# Mutations in a nanobody designed against a GntR family transcriptional regulator

Target, a GntR family transcriptional regulator: MNQASRPQSVDTAPATGRASDAIVSQIQQRILSGELAHNSPLPSERDLMEQFSASRTVIREAVAALASRGFLEAKPRYRPIVRKPGYDTALNSVGSIVELMLRQEDGVRSLFQARVFVERGLVRDAATSATREDIAALKDALAANERAIPESDAFFATDVAFHGVLYRIPQNPLFPTLHAAYASWLAPHWCQMLRSPERNQVNFASHQAIYTAILERDPDAAEEALVTHLDTAWNHVRETFGLD

Starting nanobody, numbered sequentially along the chain: EVQLVESGGGLVQPGGSLRLSCAASGFTGSDAFMSWVRQAPGKGLEWIGRIFQAGVTDYNPSLKSLVTISRDNSKNTLYLQMNSLRAEDTATYYCARFSISNVAVYYDVGGLDYWGQGTTVTVSS

Predicted starting complex, target first:
């Protein structure tokens, strides 16, 4: 292609091009500092034109440049979403590995075993170290999970939320990232699983057993309750998808 | 064609109350959760809560005494009632959608895939 074989121009951009570069730099700094938060919508095109006293064309050039650098996720007909570097890289790396493992014959079992390994540690830590605020968060999540028993979509979301509290208790940002990756894997398969208020009731009772063991500061009981819960969940996965 | 439009923002005195609305179009609520999120000036996003199709709600524990989320499925409209407002509640308030396939964890906005433009609430004496 003729365009690919030509050397890059060293021609200096007109004042408009320098204005676009300055806007890119300022928005990038706001993303890196956290002023524009990860997963937040970028200010509207109109707001940016006002903020920077710039034409629509200059703003669109800046937005395109930020998107190509990985600072924005652009969606057709919607405001671009801010992406702070590091979060996307970590999640993409885990997601790619999960997708590859799912294509392997034992991949689903391996991902499940990894979840059991991590959450055994999390519930033991919670039983010994959870603060009063952490216990209140588990209680609130458990109450939401109970209310959701008759509505399986709500039950799934509140199930994820209950387990998510366990990932946040250690206050290590890697654990919530792991939980988000796992939840992302499970969610697309949820609609294919057998869903019923009866299964929801069983899963709620398991969550209640985990909560009670944590409240009573019994890490061995918390681990046993979690392993039993996840083993039941694994058997449902095996039955639904015909796995050995 | 998915659109979320917030309204009802404005100036309110401390101790006052305000109800925000989010008109949704281009999808049904039956395959999505609806959430409220806010961002104070110079701060990060704060998840307020979510509401499911049948009216089950789930709230940020630090805000649950301040807020009530409701929905009217016949109008495809989401509401946020806020009471006893303080200056700290000054923020831009967004409604947002989360599909079941992009489940968000508690206190996390990471699965919200469609956002409104936001409505600004200013609490000032």
């Amino acid at each position: 292609m003729n365009q690919a074989s030509r050397p890059q121009s060293v021609d200096t951009a007109p004042a408009t091009g320098r204005a676009s570069d300055a806007i890119v730099s300022q928005i990038q700094q706001r993303i890196l500092s956290g002023e524009l938060a990860h997963n937040s919508p970028l200010p509207s095109e109109r707001d940016l034109m006002e903020q920077f006293s710039a034409s629509r064309t200059v703003i669109r050039e800046a937005v395109a440049a930020l998107a190509s650098r990985g600072f924005l996720e652009a969606k057709p007909r919607y405001r671009p979403i801010v992406r702070k570097p590091g979060y996307d890289t970590a999640l993409n790396s885990v997601g790619s590995i999960v997708e590859l493992m799912l294509r392997q014959e034992d991949g689903v079992r391996s991902l499940f075993q990894a979840r059991v390994f991590v959450e055994r540690g999390l519930v033991r830590d919670a039983a010994t170290s959870a603060t009063r605020e952490d216990i209140a968060a588990l209680k609130d999540a458990l109450a939401a999970n109970e209310r959701a028993i008759p509505e399986s979509d709500a039950f799934f979301a509140t199930d994820v939320a209950f387990h998510g509290v366990l990932y946040r208790i250690p206050q290590n940002p890697l654990f919530p990232t792991l939980h988000a990756a796992y939840a992302s894997w499970l969610a697309p398969h949820w609609c294919q699983m057998l869903r019923s208020p009866e299964r929801n009731q069983v899963n709620f009772a398991s969550h209640q057993a985990i909560y009670t063991a944590i409240l009573e500061r019994d890490p061995d009981a918390a681990e046993e309750a979690l392993v039993t819960h996840l083993d039941t969940a694994w058997n449902h996965v095996r039955e639904t998808f015909g796995l050995d | 064609e998915v659109q979320l439009v917030e309204s009802g923002g404005g100036l309110v005195q401390p101790g006052g109350s305000l109800r925000l609305s989010c008109a949704a179009s281009g999808f049904t609520g039956s395959d999505a959760f609806m959430s409220w999120v806010r961002q104070a000036p110079g701060k990060g996003l704060e998840w307020i809560g979510r509401i499911f199709q049948a009216g089950v709600t789930d709230y940020n524990p630090s805000l649950k005494s301040l807020v009530t989320i409701s929905r009217d499925n016949s109008k495809n409209t989401l509401y946020l009632q806020m009471n006893s407002l303080r200056a700290e509640d000054t923020a831009t308030y967004y409604c947002a959608r989360f599909s079941i396939s992009n489940v968000a964890v508690y206190y996390d906005v990471g699965g919200l895939d469609y956002w409104g433009q936001g409505t600004t609430v200013t609490v000032s004496s």

All structures and outcomes were computed predictions, and none was confirmed by experiment.

## Trial 1: p.Phe52Pro, p.Ser101Lys, p.Val105Leu and p.Tyr107Pro

Together, p.Phe52Pro, p.Ser101Lys, p.Val105Leu and p.Tyr107Pro appeared detrimental to predicted binding, so the start remained the working design. The variant could not be placed reliably on the target.

In CDR2, Phe52 had rested against target Ala154 and Ala157, while the three CDR3 residues made little or no contact. Losing that ring, or constraining two loops with proline, may have been responsible.

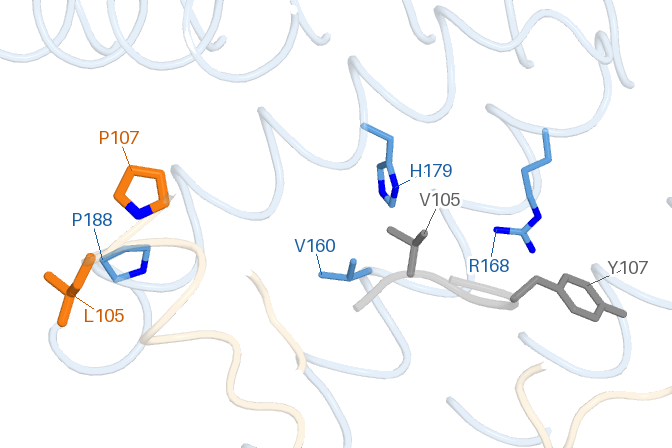
Mutations p.Val105Leu and p.Tyr107Pro are overlaid on the earlier pose, with old side chains gray, new ones orange and target Val160, Arg168, His179 and Pro188 blue. Here and below, any dashes link polar atoms that lie close in one sampled model; the text follows the consensus of the predictions, so the two can differ.

## Trial 2: p.Ile100Lys and p.Gly110Leu

Incorporating p.Ile100Lys and p.Gly110Leu into CDR3 was predicted to boost affinity, and both entered the working design.

Ile100 had lain against target Phe156, whereas Lys100 formed a salt bridge with target Asp153, and the pose shifted. Leu110, like the glycine before it, only grazed the target. Charge pairing was therefore the likelier explanation, although this trial did not separate the mutations.

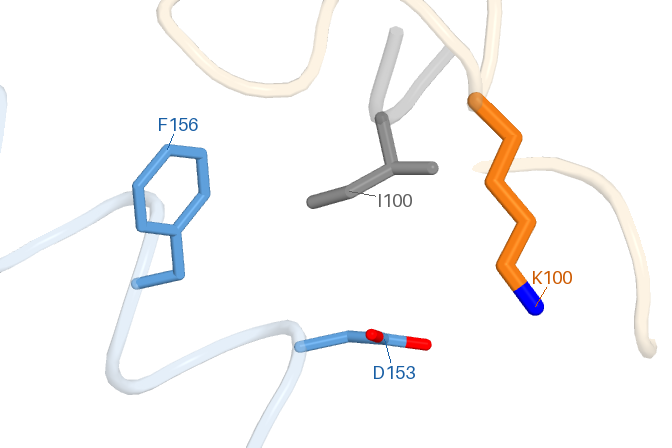
Mutation p.Ile100Lys is shown with target Asp153 and Phe156.

## Trial 3: p.Arg50His, p.Gln53Phe, p.Val56Asn and p.Tyr106Leu

With p.Arg50His, p.Gln53Phe, p.Val56Asn and p.Tyr106Leu engineered in, the binder was predicted to be a far looser partner, and the set was dropped.

No dependable pose emerged. In CDR2, Arg50 had made only marginal contact, but Gln53 had a backbone hydrogen bond to target Glu151, and Val56 sat against target Ala148, Glu151 and Ala154. In CDR3, Tyr106 had covered target Ala161 and Ala180. Several supports were probably disturbed at once.

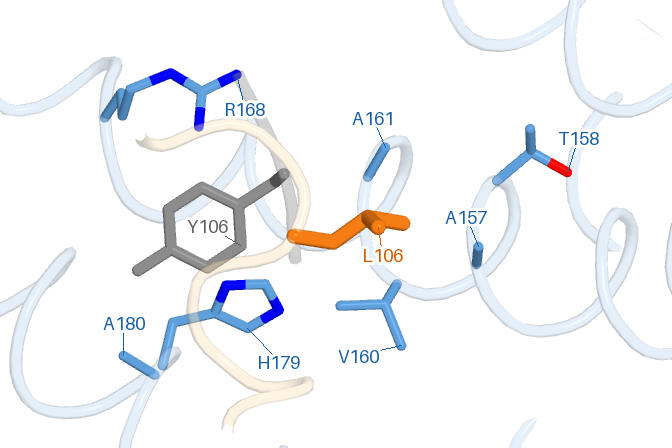
Mutation p.Tyr106Leu is overlaid on the earlier pose, near target Ala157, Ala161, Arg168 and Ala180.

## Trial 4: p.Phe33Trp

The computed annotation for p.Phe33Trp was affinity-reducing, so Phe33 stayed in CDR1.

The larger ring kept the contact with target Asp153 and reached target Ala157, but binder Phe52 lost its own contact with Asp153. The aromatic rings may have competed for space, though with other contacts gained elsewhere, the cause was unclear.

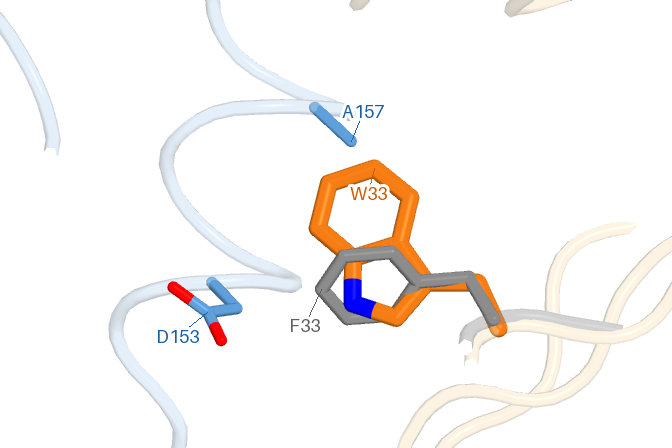
Mutation p.Phe33Trp is shown with target Asp153 and Ala157.

## Trial 5: p.Val56Ser, p.Thr57Gln, p.Val109Leu and p.Tyr114Leu

It seemed that p.Val56Ser, p.Thr57Gln, p.Val109Leu and p.Tyr114Leu, when placed in the working design, were strongly unfavorable to predicted binding. None was kept.

The variant's placement was uncertain. Binder Thr57 had only brushed target Arg147, while binder Val109 and Tyr114 had leaned on target Asn39 and Tyr78, respectively. Plausible costs were the loss of the Tyr114 ring and of the nonpolar surface that Val56 offered to target Ala148 and Ala154.

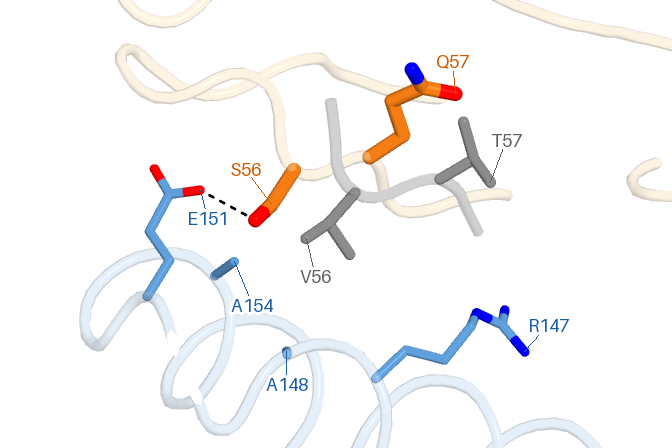
Mutations p.Val56Ser and p.Thr57Gln are shown with target Arg147, Ala148, Glu151 and Ala154.

## Trial 6: p.Gln53His, p.Ala54His, p.Ala104Met and p.Tyr114Trp

The combination of p.Gln53His, p.Ala54His, p.Ala104Met and p.Tyr114Trp appeared highly detrimental to modelled binding and was discarded.

Binder Gln53 and Ala54 had made backbone hydrogen bonds to target Glu151, while binder Ala104 met target Val160 and binder Tyr114 met target Tyr78. Every replacement was bulkier, suggesting crowding, but there was no trustworthy pose to confirm it.

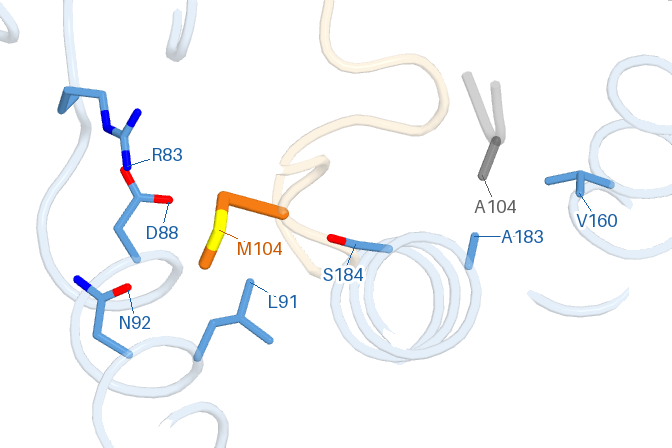
Mutation p.Ala104Met is overlaid on the earlier pose, near target Leu91, Val160, Ala183 and Ser184.

## Trial 7: p.Asp113Tyr

Incorporating p.Asp113Tyr was predicted to reduce affinity sharply, so Asp113 remained.

This CDR3 residue had formed a backbone hydrogen bond with target Lys75, and replacing it left the binding mode unresolved. A backbone bond alone did not explain such sensitivity. The small acidic side chain may have supported the loop's shape or complemented the lysine's charge.

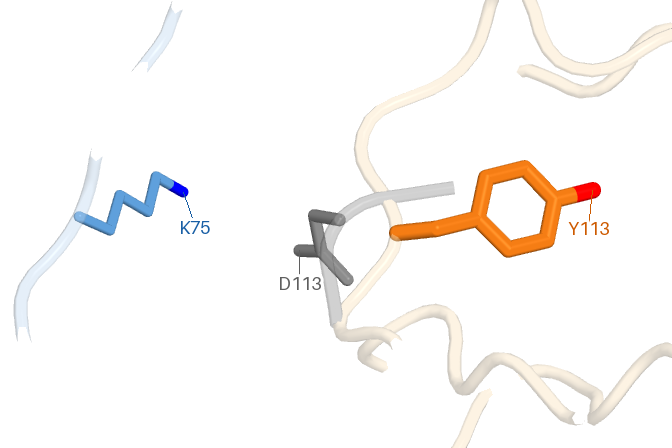
Mutation p.Asp113Tyr is shown with target Lys75.

## Trial 8: p.Phe33Tyr

With p.Phe33Tyr built in, the binder was modelled as an essentially unchanged partner, and the working design kept Phe33.

Tyrosine preserved the packing against target Asp153 and added a hydrogen bond to it. Polar groups give up bonds to water when they pair, which may have cancelled the gain.

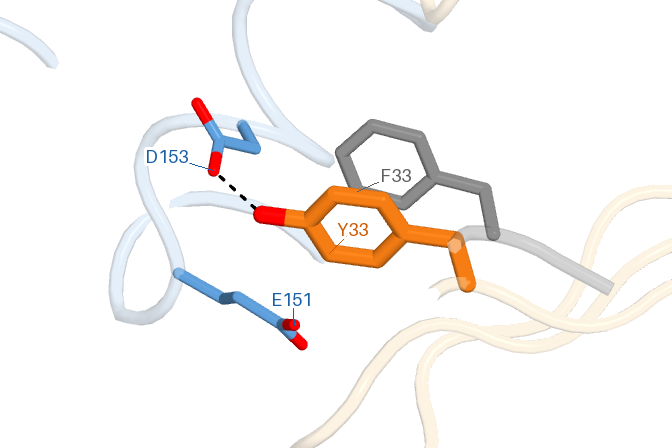
Mutation p.Phe33Tyr is shown with target Glu151 and Asp153.

## Trial 9: p.Val105Tyr

The prediction marked p.Val105Tyr as strongly affinity-enhancing, and it joined the working design.

Val105 in CDR3 had made no lasting contact, whereas tyrosine reached target Ala180. Alanine's small side chain probably left a nonpolar surface on which a ring could lie. The pose also shifted: binder Asp58 formed a salt bridge with target Arg147, binder Phe33 and Val103 met target Ala157, and binder Phe52 left target Asp153. The benefit may thus have been spread across the interface.

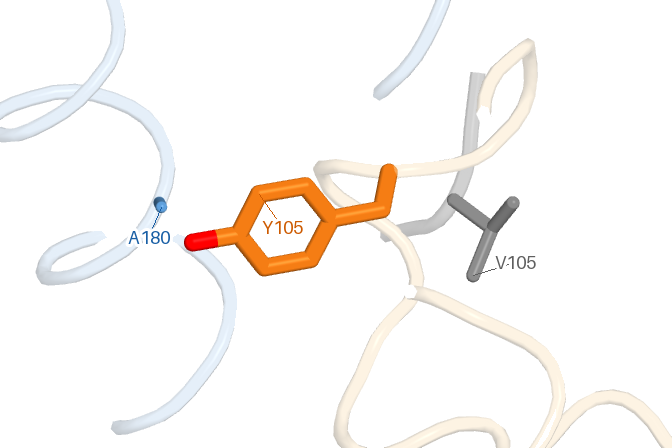
Mutation p.Val105Tyr is shown with target Ala180.

## Trial 10: p.Lys100Asn

Placed in the working design, p.Lys100Asn seemed very unfavorable to predicted binding, so Lys100 was retained.

Lysine had both packed against target Asp153 and formed a salt bridge with it. The shorter, neutral asparagine did neither and merely skimmed target Ala187. New framework contacts with target Tyr78 and Pro41 did not compensate, supporting the value of a long, positive side chain here.

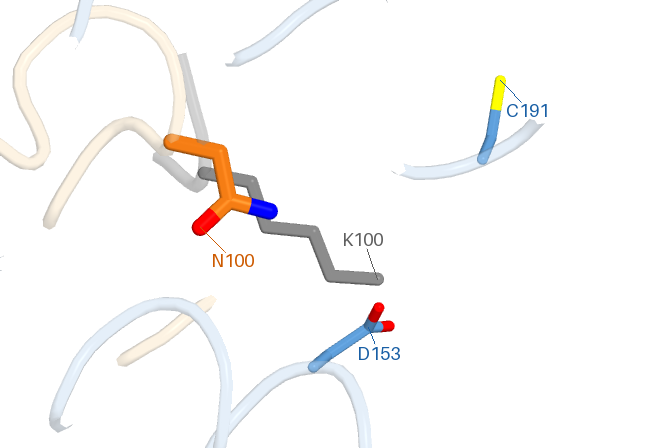
Mutation p.Lys100Asn is shown with target Asp153 and Cys191.

## Trial 11: p.Ala54Ser

The mutation p.Ala54Ser appeared detrimental to computed binding and was not carried forward.

Serine kept the backbone hydrogen bond to target Glu151 and added a side-chain bond, but binder positions 54 and 56 both stopped packing against that glutamate. The new polar interaction was apparently worth less than the lost fit.

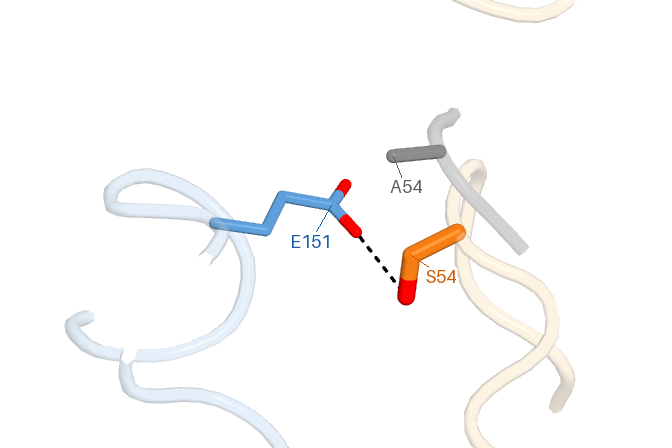
Mutation p.Ala54Ser is shown with target Glu151.

## Trial 12: p.Ser101Pro and p.Leu110Asp

Incorporating p.Ser101Pro and p.Leu110Asp was predicted to reduce affinity greatly, and both were set aside.

The variant had no well-defined pose. Binder Ser101 had scarcely reached target Ser184, and binder Leu110 had no stable partner, so lost contacts explained little. Proline's rigidity or the new negative charge may have altered the shape of CDR3.

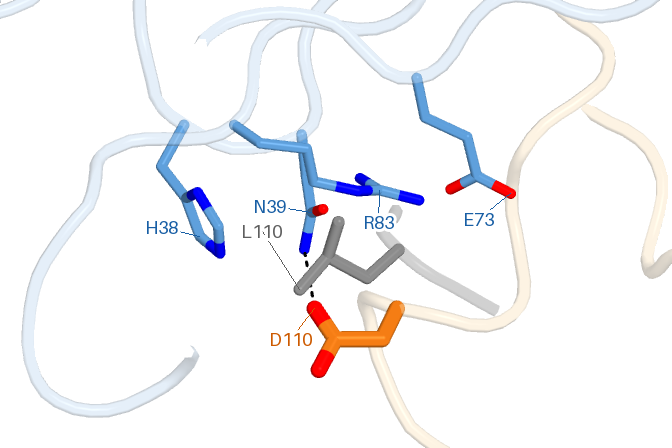
Mutation p.Leu110Asp is shown with target His38, Asn39, Glu73 and Arg83.

## Trial 13: p.Phe33Trp, p.Ala54Lys, p.Leu110Gly and p.Leu112Met

Once p.Phe33Trp, p.Ala54Lys, p.Leu110Gly and p.Leu112Met were engineered in, the binder was predicted to be a tighter partner and became the working design.

Trp33 preserved contacts with target Asp153 and Ala157, and Lys54 kept the backbone bond and packing at target Glu151, whose charge it may have complemented. Gly110 and Met112 lightly touched target Asn39. Elsewhere, binder Gln53 gained a hydrogen bond to target Asp153, binder Lys100 lost its packing there, and framework Pro61 met target Asp140.

Since p.Phe33Trp alone had fared worse in an earlier background, its effect either depended on context or was outweighed here. No single mutation could be credited.

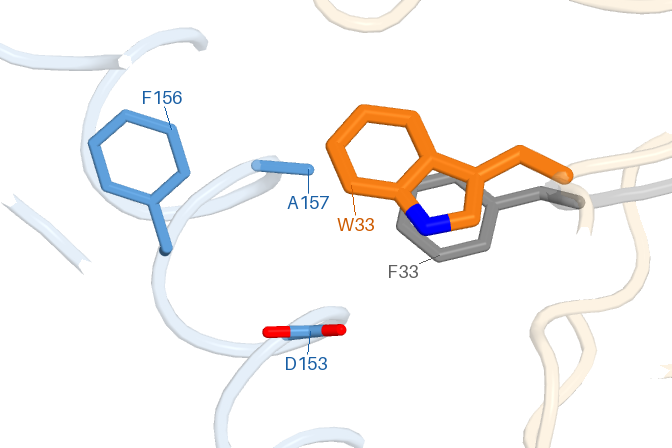
Mutation p.Phe33Trp is shown with target Asp153, Phe156 and Ala157.

## Trial 14: p.Gln53Phe and p.Val56Tyr

It seemed that p.Gln53Phe and p.Val56Tyr were unfavorable to predicted binding, and the working design stood.

Phe53 lost glutamine's hydrogen bonds to target Glu151 and Asp153 and found no steady replacement. Tyr56 still lay against target Glu151 and Ala154 but lost target Ala148 and the backbone bond to Glu151. Binder Lys54 also let go of that glutamate, suggesting that the rings displaced CDR2.

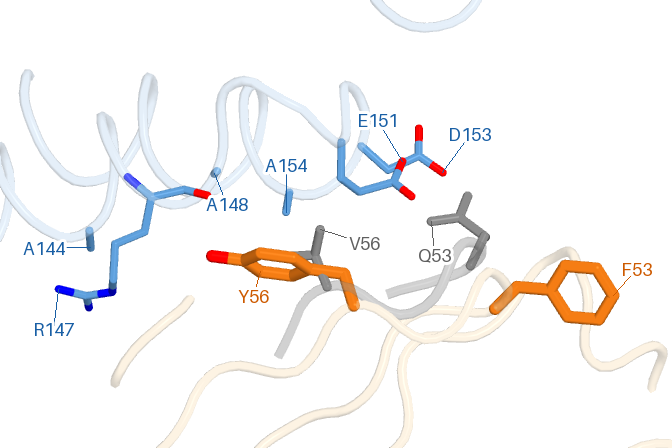
Mutations p.Val56Tyr and p.Gln53Phe are shown with target Ala148, Glu151, Asp153 and Ala154.

## The resulting design and the target's preferences

The best design overall came from trial 13: EVQLVESGGGLVQPGGSLRLSCAASGFTGSDAWMSWVRQAPGKGLEWIGRIFQKGVTDYNPSLKSLVTISRDNSKNTLYLQMNSLRAEDTATYYCARFSKSNVAYYYDVGGMDYWGQGTTVTVSS

It carried p.Phe33Trp, p.Ala54Lys, p.Ile100Lys, p.Val105Tyr and p.Leu112Met, with position 110 back at glycine. Its predicted binding was far better than that of the start, and its interface was modelled with moderate confidence.

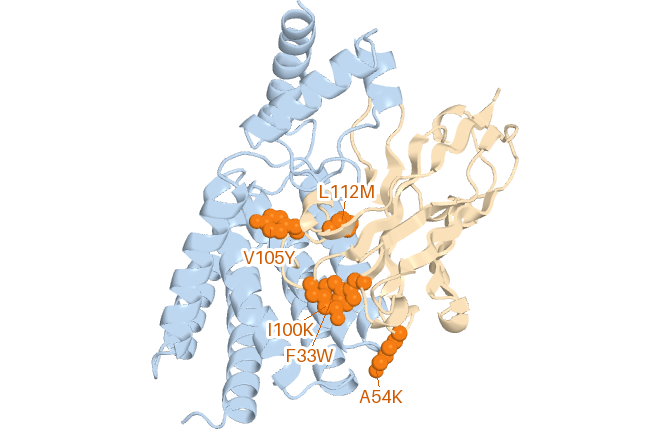
The final complex is shown with the target pale blue, the binder pale orange and side chains differing from the start as orange spheres.

The predictions favored aromatic and nonpolar side chains over the target's alanine-rich helices. The clearest case was binder Tyr105, which finally lay against target Tyr87, Leu91 and Ala180. Binder Trp33, Phe52, Val103, Tyr106 and Tyr107 covered the helix face from target Asp153 to Ala161, while binder Tyr114 and Trp115 met target loops at Tyr78 and Pro41.

Around target Glu151 and Asp153, they favored hydrogen bonding by binder Gln53 and close packing by Val56 and by alanine or lysine at 54. Nearby, binder Asp58 paired with target Arg147. Lysine was strongly preferred to asparagine at binder position 100, although its salt bridge was not among the final model's main contacts.

The changes to avoid in the binder were serine at 54, tyrosine at 113 and aromatic rings at both 53 and 56. Sets that put proline into the binding loops also fared poorly, though proline was never tested alone.